# Side-chain swaps in an antibody Fv against a Bacillota transposase

The target is a transposase from Bacillota, possibly just one domain of it: MKEERYHVALDDYEHGIIIRSLNDTKTELKNRGKTTDAVDDLIIKFGYAPKKKFKVVERKDCSCRESR

The starting Fv, with heavy and light chains each numbered sequentially: VH: EVQLVQSGAEVKKPGASVKVSCKASGYTITDNLHHWVRQAPGQGLEWIGGIIVKFNITFYRRKFQGRVTMTADTSTSTVYMELSSLRSEDTAVYYCARTSDESLAIAYWGQGTLVTVSS VL: DVQVTQSPSSLSASVGDRVTITCRSSESLEDEEGDNQLSWYLHKPGKAPQLLIYEASNRESGVPDRFSGSGSGTDFTLTISSLQPEDFATYYCQQTRYSPWTFGQGTKVEIK

Folding the sequences together gives this model.
């Protein structure tokens, strides 16, 4: 049975907060003499993840595309 | 075209430091993950660490932690690696490198910089 | 640290031979997207390494189609279907699934 996964979209502001928070955690782990490998993998995953186009779900009767 | 051009060969004594520069062209260095890899004589390739320039976040292999510093200067499109407390076993060719646009694989490599550490 | 181990450490071959090199990882290299984070490089003395294969099986742009990669999880193979004179080099696999990133010890392909 395949494990459930979380899917979220992040704007640039949210992305920055997550990366800085992960880096703060990395710093704390280093200061306590602990390994950072798991956090490093997360920082790379989020920090280098390509900006993928997400399917924008809009109402079918919406005429908002007239704005050109 | 992506190019990485490194500074010239260095000869150092044990205990000294070396700073290798890597001038990037053909892309914006804040958009990519950069790496440093070395090869000692008769040995294989060894990953030293990397830097996410956009956030100034560095990753160092544990054996280099405390002796290596990776930095970048976006105004000159240059990444740097400084290795301190040099030992004879640090004699190697040092490569700067950059990930592919499509994967974490290392698609772009500098020409290499020979660092010789001798008494 | 995740180790990747290549086999053989060296081999001798003639132009036109089919060559296979294996890379075995101590941990699965499959990521959450189902992509295997394993790459293959060619390295000649005095030159920078050259990326051949990324994500186990994708040929990098400009790499001849005689080079192919296969495998998943912990077991991976680089195949050169018909060895050419320019293919005599040392080949490395590298895993990028887990920090720190690690290279295999290399496989030297020499002319017989």
């Amino acid at each position: 049975m395949k494990e459930e996964r979380y899917h979220v979209a992040l704007d640039d502001y949210e992305h920055g907060i997550i990366i800085r928070s992960l880096n703060d955690t990395k710093t704390e782990l280093k200061n306590r003499g602990k390994t950072t490998d798991a956090v490093d993998d997360l920082i790379i995953k989020f920090g280098y993840a390509p900006k993928k186009k997400f399917k924008v779900v809009e109402r079918k009767d919406c005429s908002c595309r007239e704005s050109r | 075209e992506v190019q990485l051009v490194q500074s010239g060969a260095e000869v150092k004594k044990p205990g000294a430091s070396v700073k290798v520069s890597c001038k990037a062209s053909g892309y914006t260095i804040t958009d990519n993950l950069h790496h440093w890899v070395r090869q000692a004589p008769g040995q294989g390739l060894e990953w030293i660490g990397g830097i996410i320039v956009k956030f100034n976040i560095t990753f160092y292999r544990r054996k280099f932690q405390g002796r290596v510093t990776m930095t970048a200067d976006t105004s000159t499109s240059t990444v740097y690696m400084e290795l301190s407390s040099l030992r004879s076993e640090d004699t190697a060719v040092y490569y700067c490198a950059r990930t592919s646009d499509e994967s974490l694989a290392i698609a772009y490599w500098g020409q290499g910089t020979l660092v010789t550490v001798s008494s | 640290d995740v180790q990747v181990t290549q086999s053989p450490s060296s081999l001798s071959a003639s132009v036109g031979d089919r060559v296979t090199i294996t890379c075995r990882s101590s941990e699965s290299l499959e990521d959450e997207e189902g992509d295997n984070q394993l790459s293959w490089y060619l390295h000649k003395p005095g030159k920078a390494p050259q990326l051949l294969i990324y994500e186990a099986s994708n040929r990098e742009s400009g790499v001849p189609d005689r080079f192919s990669g296969s495998g998943s999880g912990t077991d991976f193979t680089l195949t050169i279907s018909s060895l050419q004179p320019e293919d005599f080099a040392t080949y490395y696999c590298q895993q990028t699934r887990y920090s720190p990133w690690t290279f295999g010890q290399g496989t030297k392909v020499e002319i017989k």

Every structure and binding outcome described here comes from computational prediction, and none has been measured.

## Heavy S103I / light Y98V

With heavy S103I/light Y98V, the predicted association with the target seems to deteriorate. Heavy Ser103 in CDR-H3 only grazes target Tyr48, as light Tyr98 in CDR-L3 does target Asp41, and neither replacement keeps a consistent contact. Heavy Leu104 also comes away from target Ile44. The β-branched side chains may disturb their loops, though we cannot tell which swap is responsible. The starting design remains the baseline.

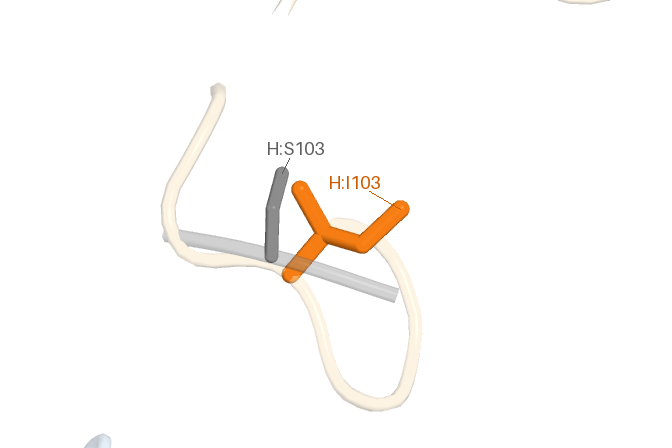
Heavy S103I, with the old binder laid onto the new pose, shows the old side chain in gray and the new in orange; target residues, blue in the close-ups, are too distant to appear here. Dashes in these pictures mark polar contacts in a single prediction; the discussion ignores those that don't recur across predictions.

## Heavy N32W/F59Y

It would seem that heavy N32W/F59Y leaves predicted affinity far lower. In the baseline, heavy Asn32 in CDR-H1 brushes target Tyr48, while heavy Phe59 in CDR-H2 lies against target Asp40, Ile43 and Ile44. The variant cannot be placed reliably, so we have no new contacts to inspect. Either the bulky indole or the added hydroxyl could be hard to accommodate, and neither swap is kept.

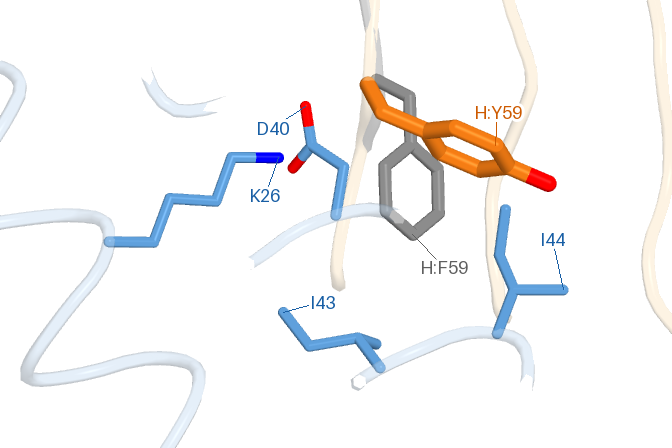
Heavy F59Y with target Lys26, Asp40, Ile43 and Ile44.

## Heavy T58E

Our model suggests that heavy T58E has little effect on recognition of the target. This CDR-H2 residue hydrogen-bonds to target Lys26 through its backbone, which glutamate does just as threonine did. Light Ser99 picks up packing against target Asp37 and a hydrogen bond to Asp41, without evident benefit. The baseline stands.

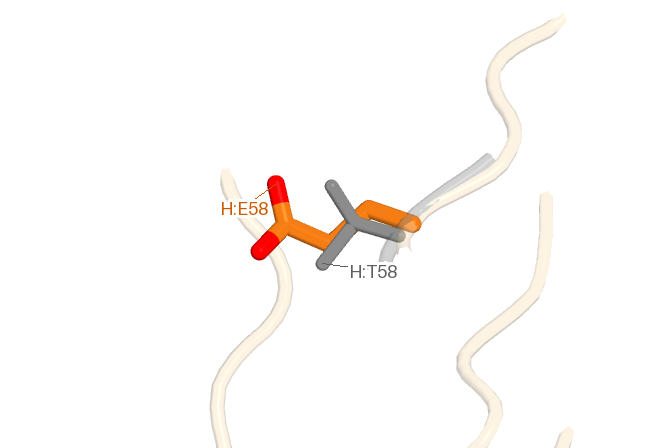
Heavy T58E, with no target residue near enough to draw.

## Heavy I52M / light S99T

In this run, heavy I52M/light S99T appears to boost predicted binding. Heavy Ile52 in CDR-H2 scarcely reaches target Ile43, whereas the longer, flexible methionine settles against both Ile43 and Tyr48. In CDR-L3, light Thr99 retains the serine's backbone hydrogen bond to target Asp41 and adds a further hydrogen bond to that residue.

Better hydrophobic coverage and a better-positioned hydroxyl are both plausible reasons, but the swaps arrive together and the credit cannot be divided. Both enter the baseline.

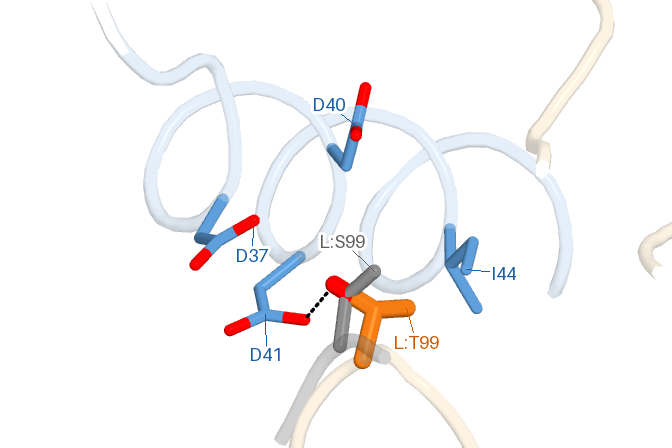
Light S99T with target Asp37, Asp40, Asp41 and Ile44.

## Heavy I57L

With heavy I57L, the modelled association seems to deteriorate sharply. Heavy Ile57 in CDR-H2 rests against target Asn23 and Ile43, and the leucine variant has no dependable docking geometry. Size and hydrophobicity hardly change, so the likely issue is shape: the branch moves from the β to the γ carbon. Isoleucine stays.

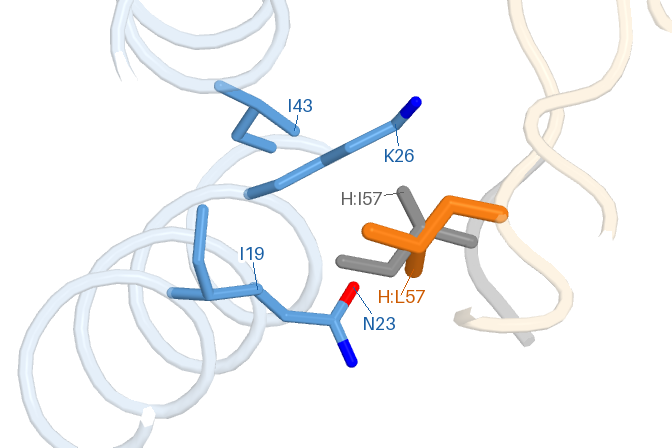
Heavy I57L with target Ile19, Asn23, Lys26 and Ile43.

## Light Y98H

Light Y98H would seem to leave predicted affinity about where it was. The tyrosine only skims target Asp41, while histidine forms a hydrogen bond to it. Such a bond may do little more than replace one to water, which would explain the lack of gain. The baseline keeps tyrosine.

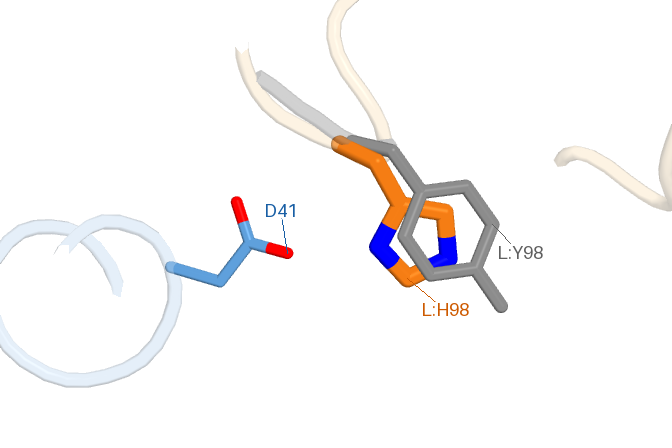
Light Y98H beside target Asp41.

## Heavy I57L / light Y98F

Our model suggests that heavy I57L/light Y98F severely hinders recognition. There is no trustworthy pose to compare with the packing of heavy Ile57 on target Asn23 and Ile43, or the glancing contact of light Tyr98 with target Asp41. The leucine swap alone already causes a large drop, so we learn little about removing the tyrosine hydroxyl. Both are discarded.

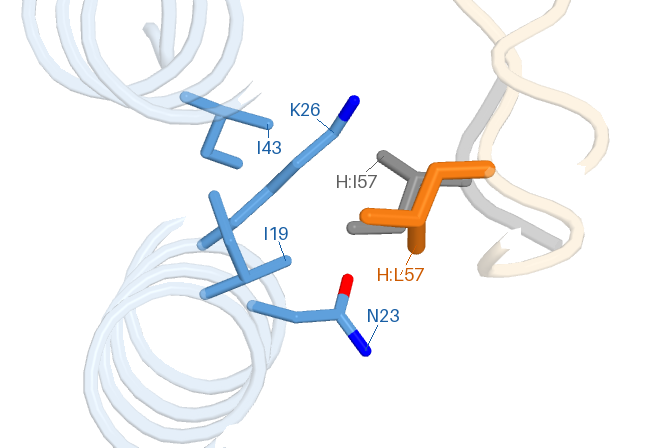
Heavy I57L in the paired variant, with target Ile19, Asn23, Lys26 and Ile43.

## Heavy N32G

By the calculation, heavy N32G appears to be neutral. The asparagine's marginal contact with target Tyr48 gives way to a backbone hydrogen bond from glycine. The side chain therefore looks dispensable, and added loop flexibility may offset the new bond. The swap is not carried forward.

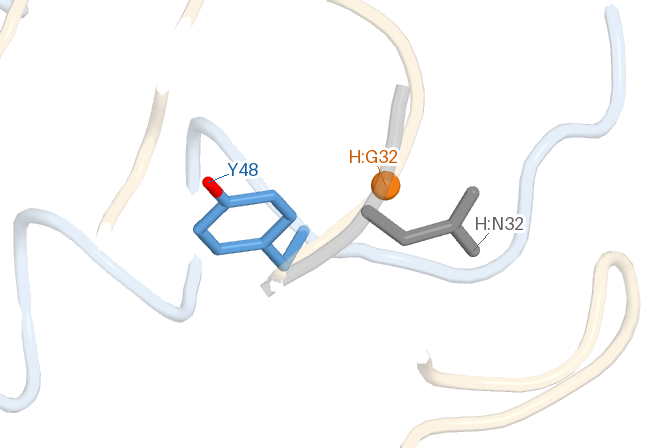
Heavy N32G beside target Tyr48.

## Heavy F55Q/F59Y

With heavy F55Q/F59Y, predicted association seems to fall off steeply. In the baseline, heavy Phe55 in CDR-H2 covers target His15, Gly16, Ile19 and Arg20, and heavy Phe59 covers target Asp40, Ile43 and Ile44. The variant finds no reliable placement and is set aside. Both variants containing heavy F59Y fare very badly, which casts suspicion on the hydroxyl, although neither isolates it.

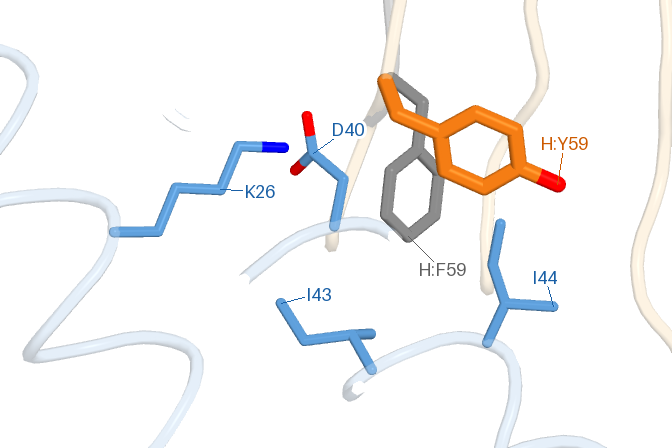
Heavy F59Y in this variant, with target Lys26, Asp40, Ile43 and Ile44.

## Heavy M52F / light T99N

It would seem that heavy M52F/light T99N leaves computed affinity lower. Heavy Phe52 lies on target Gly47, giving up the methionine's contacts with target Ile43 and Tyr48. Light Asn99 keeps the backbone bond to target Asp41 but loses the threonine's additional one; it instead hydrogen-bonds to target Asp37 and Asp40 and packs against the latter. On the other chain, heavy Thr99 gains contact with target Tyr48.

The new interactions apparently do not repay those lost, though either swap could carry the cost. The baseline keeps heavy Met52 and light Thr99.

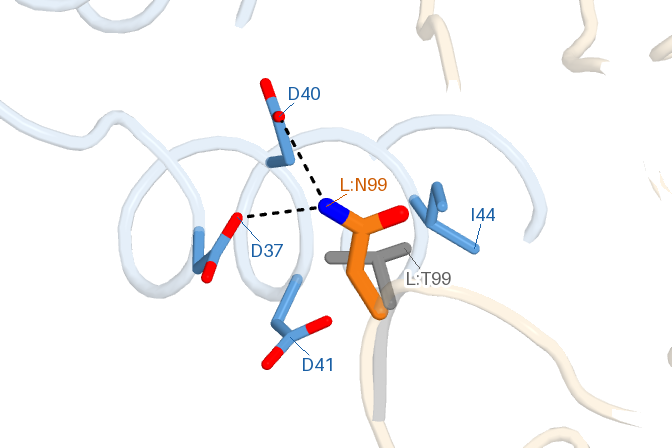
Light T99N with target Asp37, Asp40, Asp41 and Ile44.

## Heavy F55Q / light R97Y

The modelling suggests that heavy F55Q/light R97Y hinders recognition. Heavy Gln55 holds on to target Ile19 but loses His15, Gly16 and Arg20. Light residue 97, in CDR-L3, only grazes target Asp41 as either arginine or tyrosine.

A helical glycine exposes a flat patch well suited to an aromatic ring, so losing phenylalanine is the likelier cause. Still, removing a positive charge near an aspartate could contribute. Neither swap is retained.

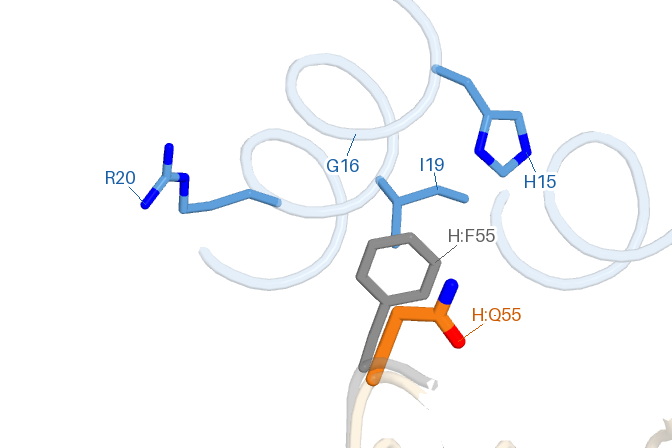
Heavy F55Q with target His15, Gly16, Ile19 and Arg20.

## Heavy D31T

In the prediction, heavy D31T appears to be neutral. Both side chains at this CDR-H1 position sit at the fringe of target Tyr48. Heavy Phe55 slips off target His15 at no clear cost, suggesting that this edge of its patch is expendable. The baseline is unchanged.

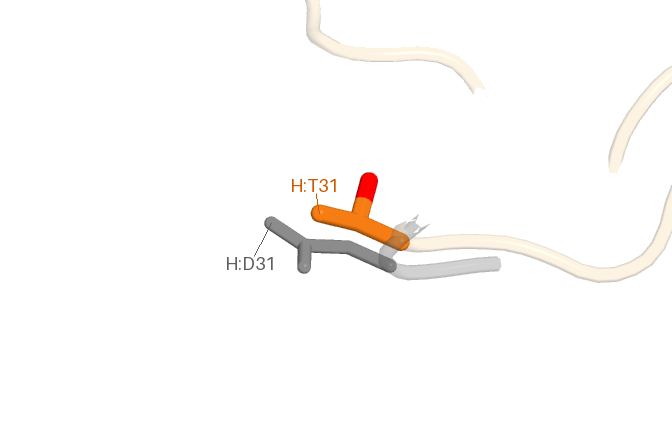
Heavy D31T, with no target residue within drawing distance.

## Heavy T58E on the heavy Met52, light Thr99 baseline

With heavy T58E in this background, modelled association seems to hold. The backbone bond to target Lys26 again survives, while heavy Ile57 gains contact with that lysine and heavy Leu104 loses target Tyr48. The glutamate forms no salt bridge to the lysine, consistent with a position that works through its main chain. Threonine stays.

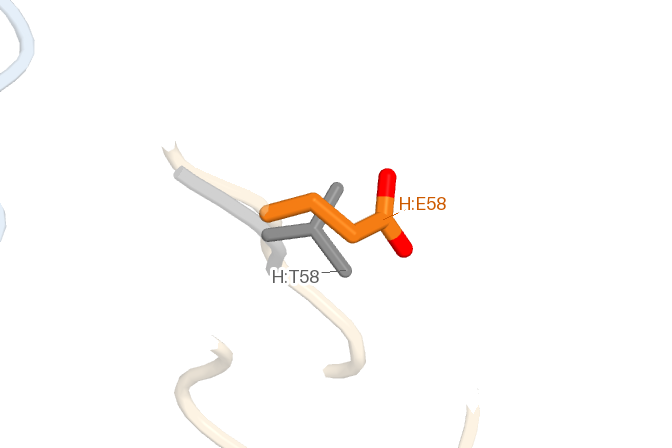
Heavy T58E in this background, with no target residue close enough to show.

## Light W101T

It would seem that light W101T leaves predicted affinity higher. Light Trp101 in CDR-L3 leans on target Ile44, whereas threonine makes no persistent target contact, and heavy Leu104 loses its packing against target Tyr48 as well. The contacts do not explain the gain. Perhaps removing the large ring lets neighbouring loops settle more comfortably, but that is conjecture. The swap joins the baseline.

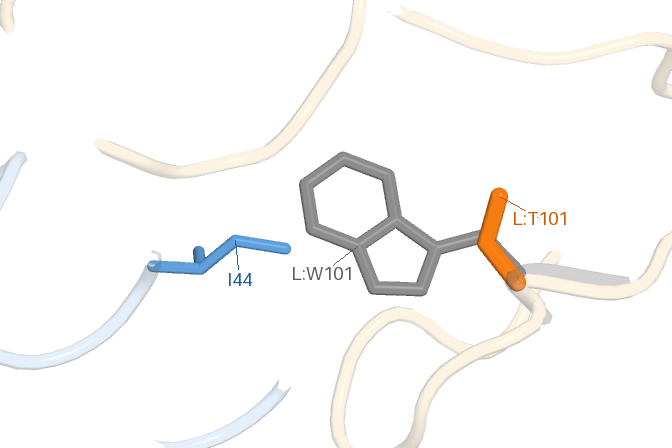
Light W101T beside target Ile44.

## Heavy V53I

Our model suggests that heavy V53I leaves recognition essentially unaffected. Although it sits next to heavy Met52 in CDR-H2, neither valine nor isoleucine engages the target consistently, so the extra carbon presumably has nothing to bury against. Valine is kept.

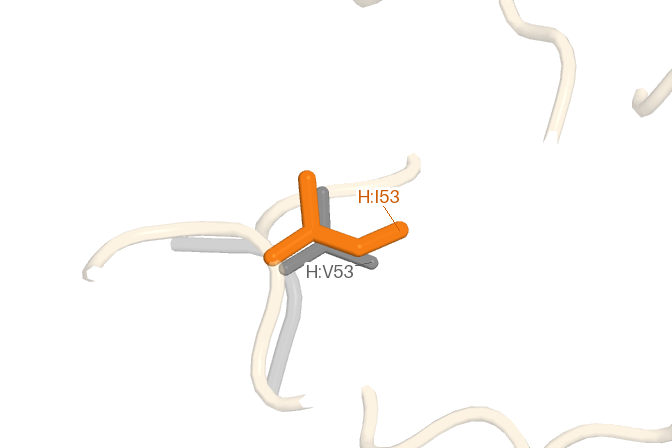
Heavy V53I, with no target residue near enough to include.

## Heavy I57L on the light Thr101 baseline

In this background, heavy I57L appears to compromise predicted binding severely. This time there is a pose to examine. Leucine still meets target Asn23 and Ile43 but lacks the isoleucine's contact with Lys26. Heavy Phe55 also lifts off target His15 and Gly16, while heavy Met52 gains target Gly47. The altered branching seems to change how CDR-H2 sits as a whole, which could also account for the earlier leucine variants. Isoleucine remains.

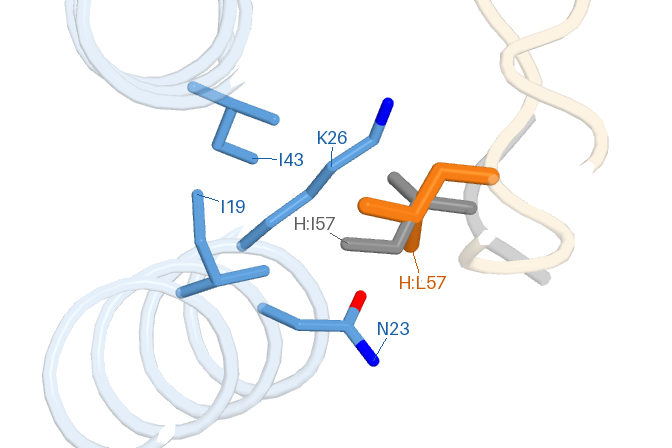
Heavy I57L in this background, with target Ile19, Asn23, Lys26 and Ile43.

## Light P100H

With light P100H, the predicted association seems to improve. Light Pro100 in CDR-L3 merely brushes target Asp37, while histidine hydrogen-bonds to target Asp40. Its neighbours engage more closely too: light Tyr98 and Thr99 both pack against target Asp41, and the threonine gains a hydrogen bond to the backbone of target Asp40. Replacing proline plausibly both supplies a donor and frees the loop to fit this acidic helix. The swap is kept.

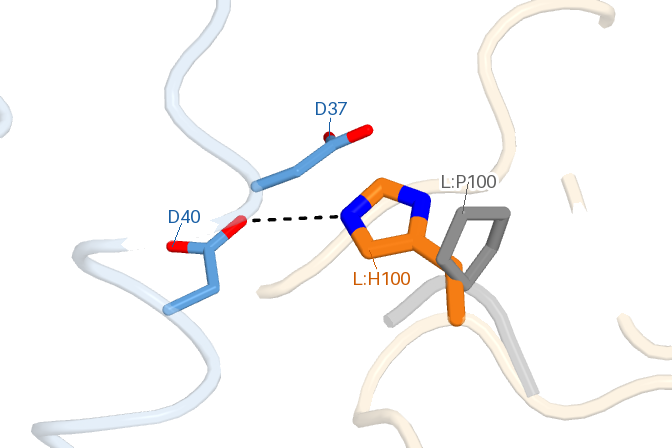
Light P100H with target Asp37 and Asp40.

## Heavy I52M with light S99T/P100H/W101T

The best design carries these four swaps and is predicted to bind far better than the start, with a confidently modelled interface.

Its sequence is: VH: EVQLVQSGAEVKKPGASVKVSCKASGYTITDNLHHWVRQAPGQGLEWIGGIMVKFNITFYRRKFQGRVTMTADTSTSTVYMELSSLRSEDTAVYYCARTSDESLAIAYWGQGTLVTVSS VL: DVQVTQSPSSLSASVGDRVTITCRSSESLEDEEGDNQLSWYLHKPGKAPQLLIYEASNRESGVPDRFSGSGSGTDFTLTISSLQPEDFATYYCQQTRYTHTTFGQGTKVEIK

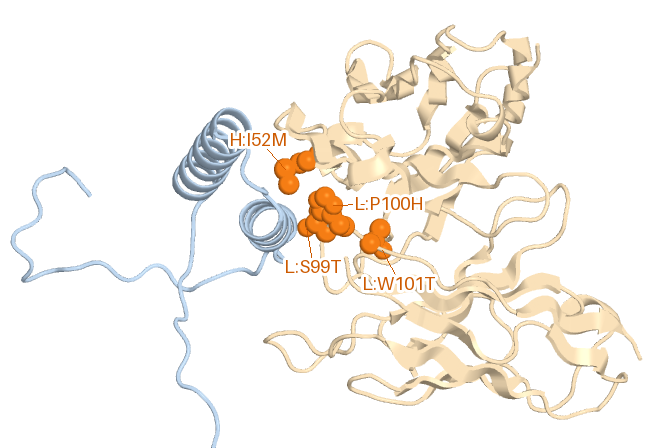
The whole final complex, with the target pale blue, the binder pale orange and the side chains that differ from the start as orange spheres.

## What this target wants from a binder

The predictions favor a closely fitted hydrophobic CDR-H2 against the target's helices. That means an aromatic heavy Phe55 over target Gly16 and Ile19, a β-branched heavy Ile57 on target Asn23 and Ile43, and heavy Phe59 against target Asp40, Ile43 and Ile44. Flexible heavy Met52 reaches target Ile43 and Tyr48, though its benefit is seen only together with light Thr99. Heavy position 58 binds target Lys26 through the backbone and accepts threonine or glutamate.

Opposite target Asp40 and Asp41, they favor hydrogen-bond donors in CDR-L3, namely light Thr99 and His100, followed by a small threonine in place of tryptophan at light 101. Other contacts in the final model are untested by swaps: heavy Leu33 on target Ile44 and Tyr48, heavy Leu104 on target Ile44, and salt bridges from heavy Arg62 to target Asp37 and from light Glu32 to target Lys45.

The clearest thing to avoid is leucine at heavy 57. Heavy F59Y and F55Q are also suspect, as more tentatively are heavy N32W, M52F and S103I and light R97Y, Y98V and T99N, all seen only in paired swaps. An extra hydrogen bond at the rim, as at heavy 32 or light 98, brings no clear predicted gain, so the predictions favor preserving the shape of CDR-H2 while fitting CDR-L3 to the acidic helix.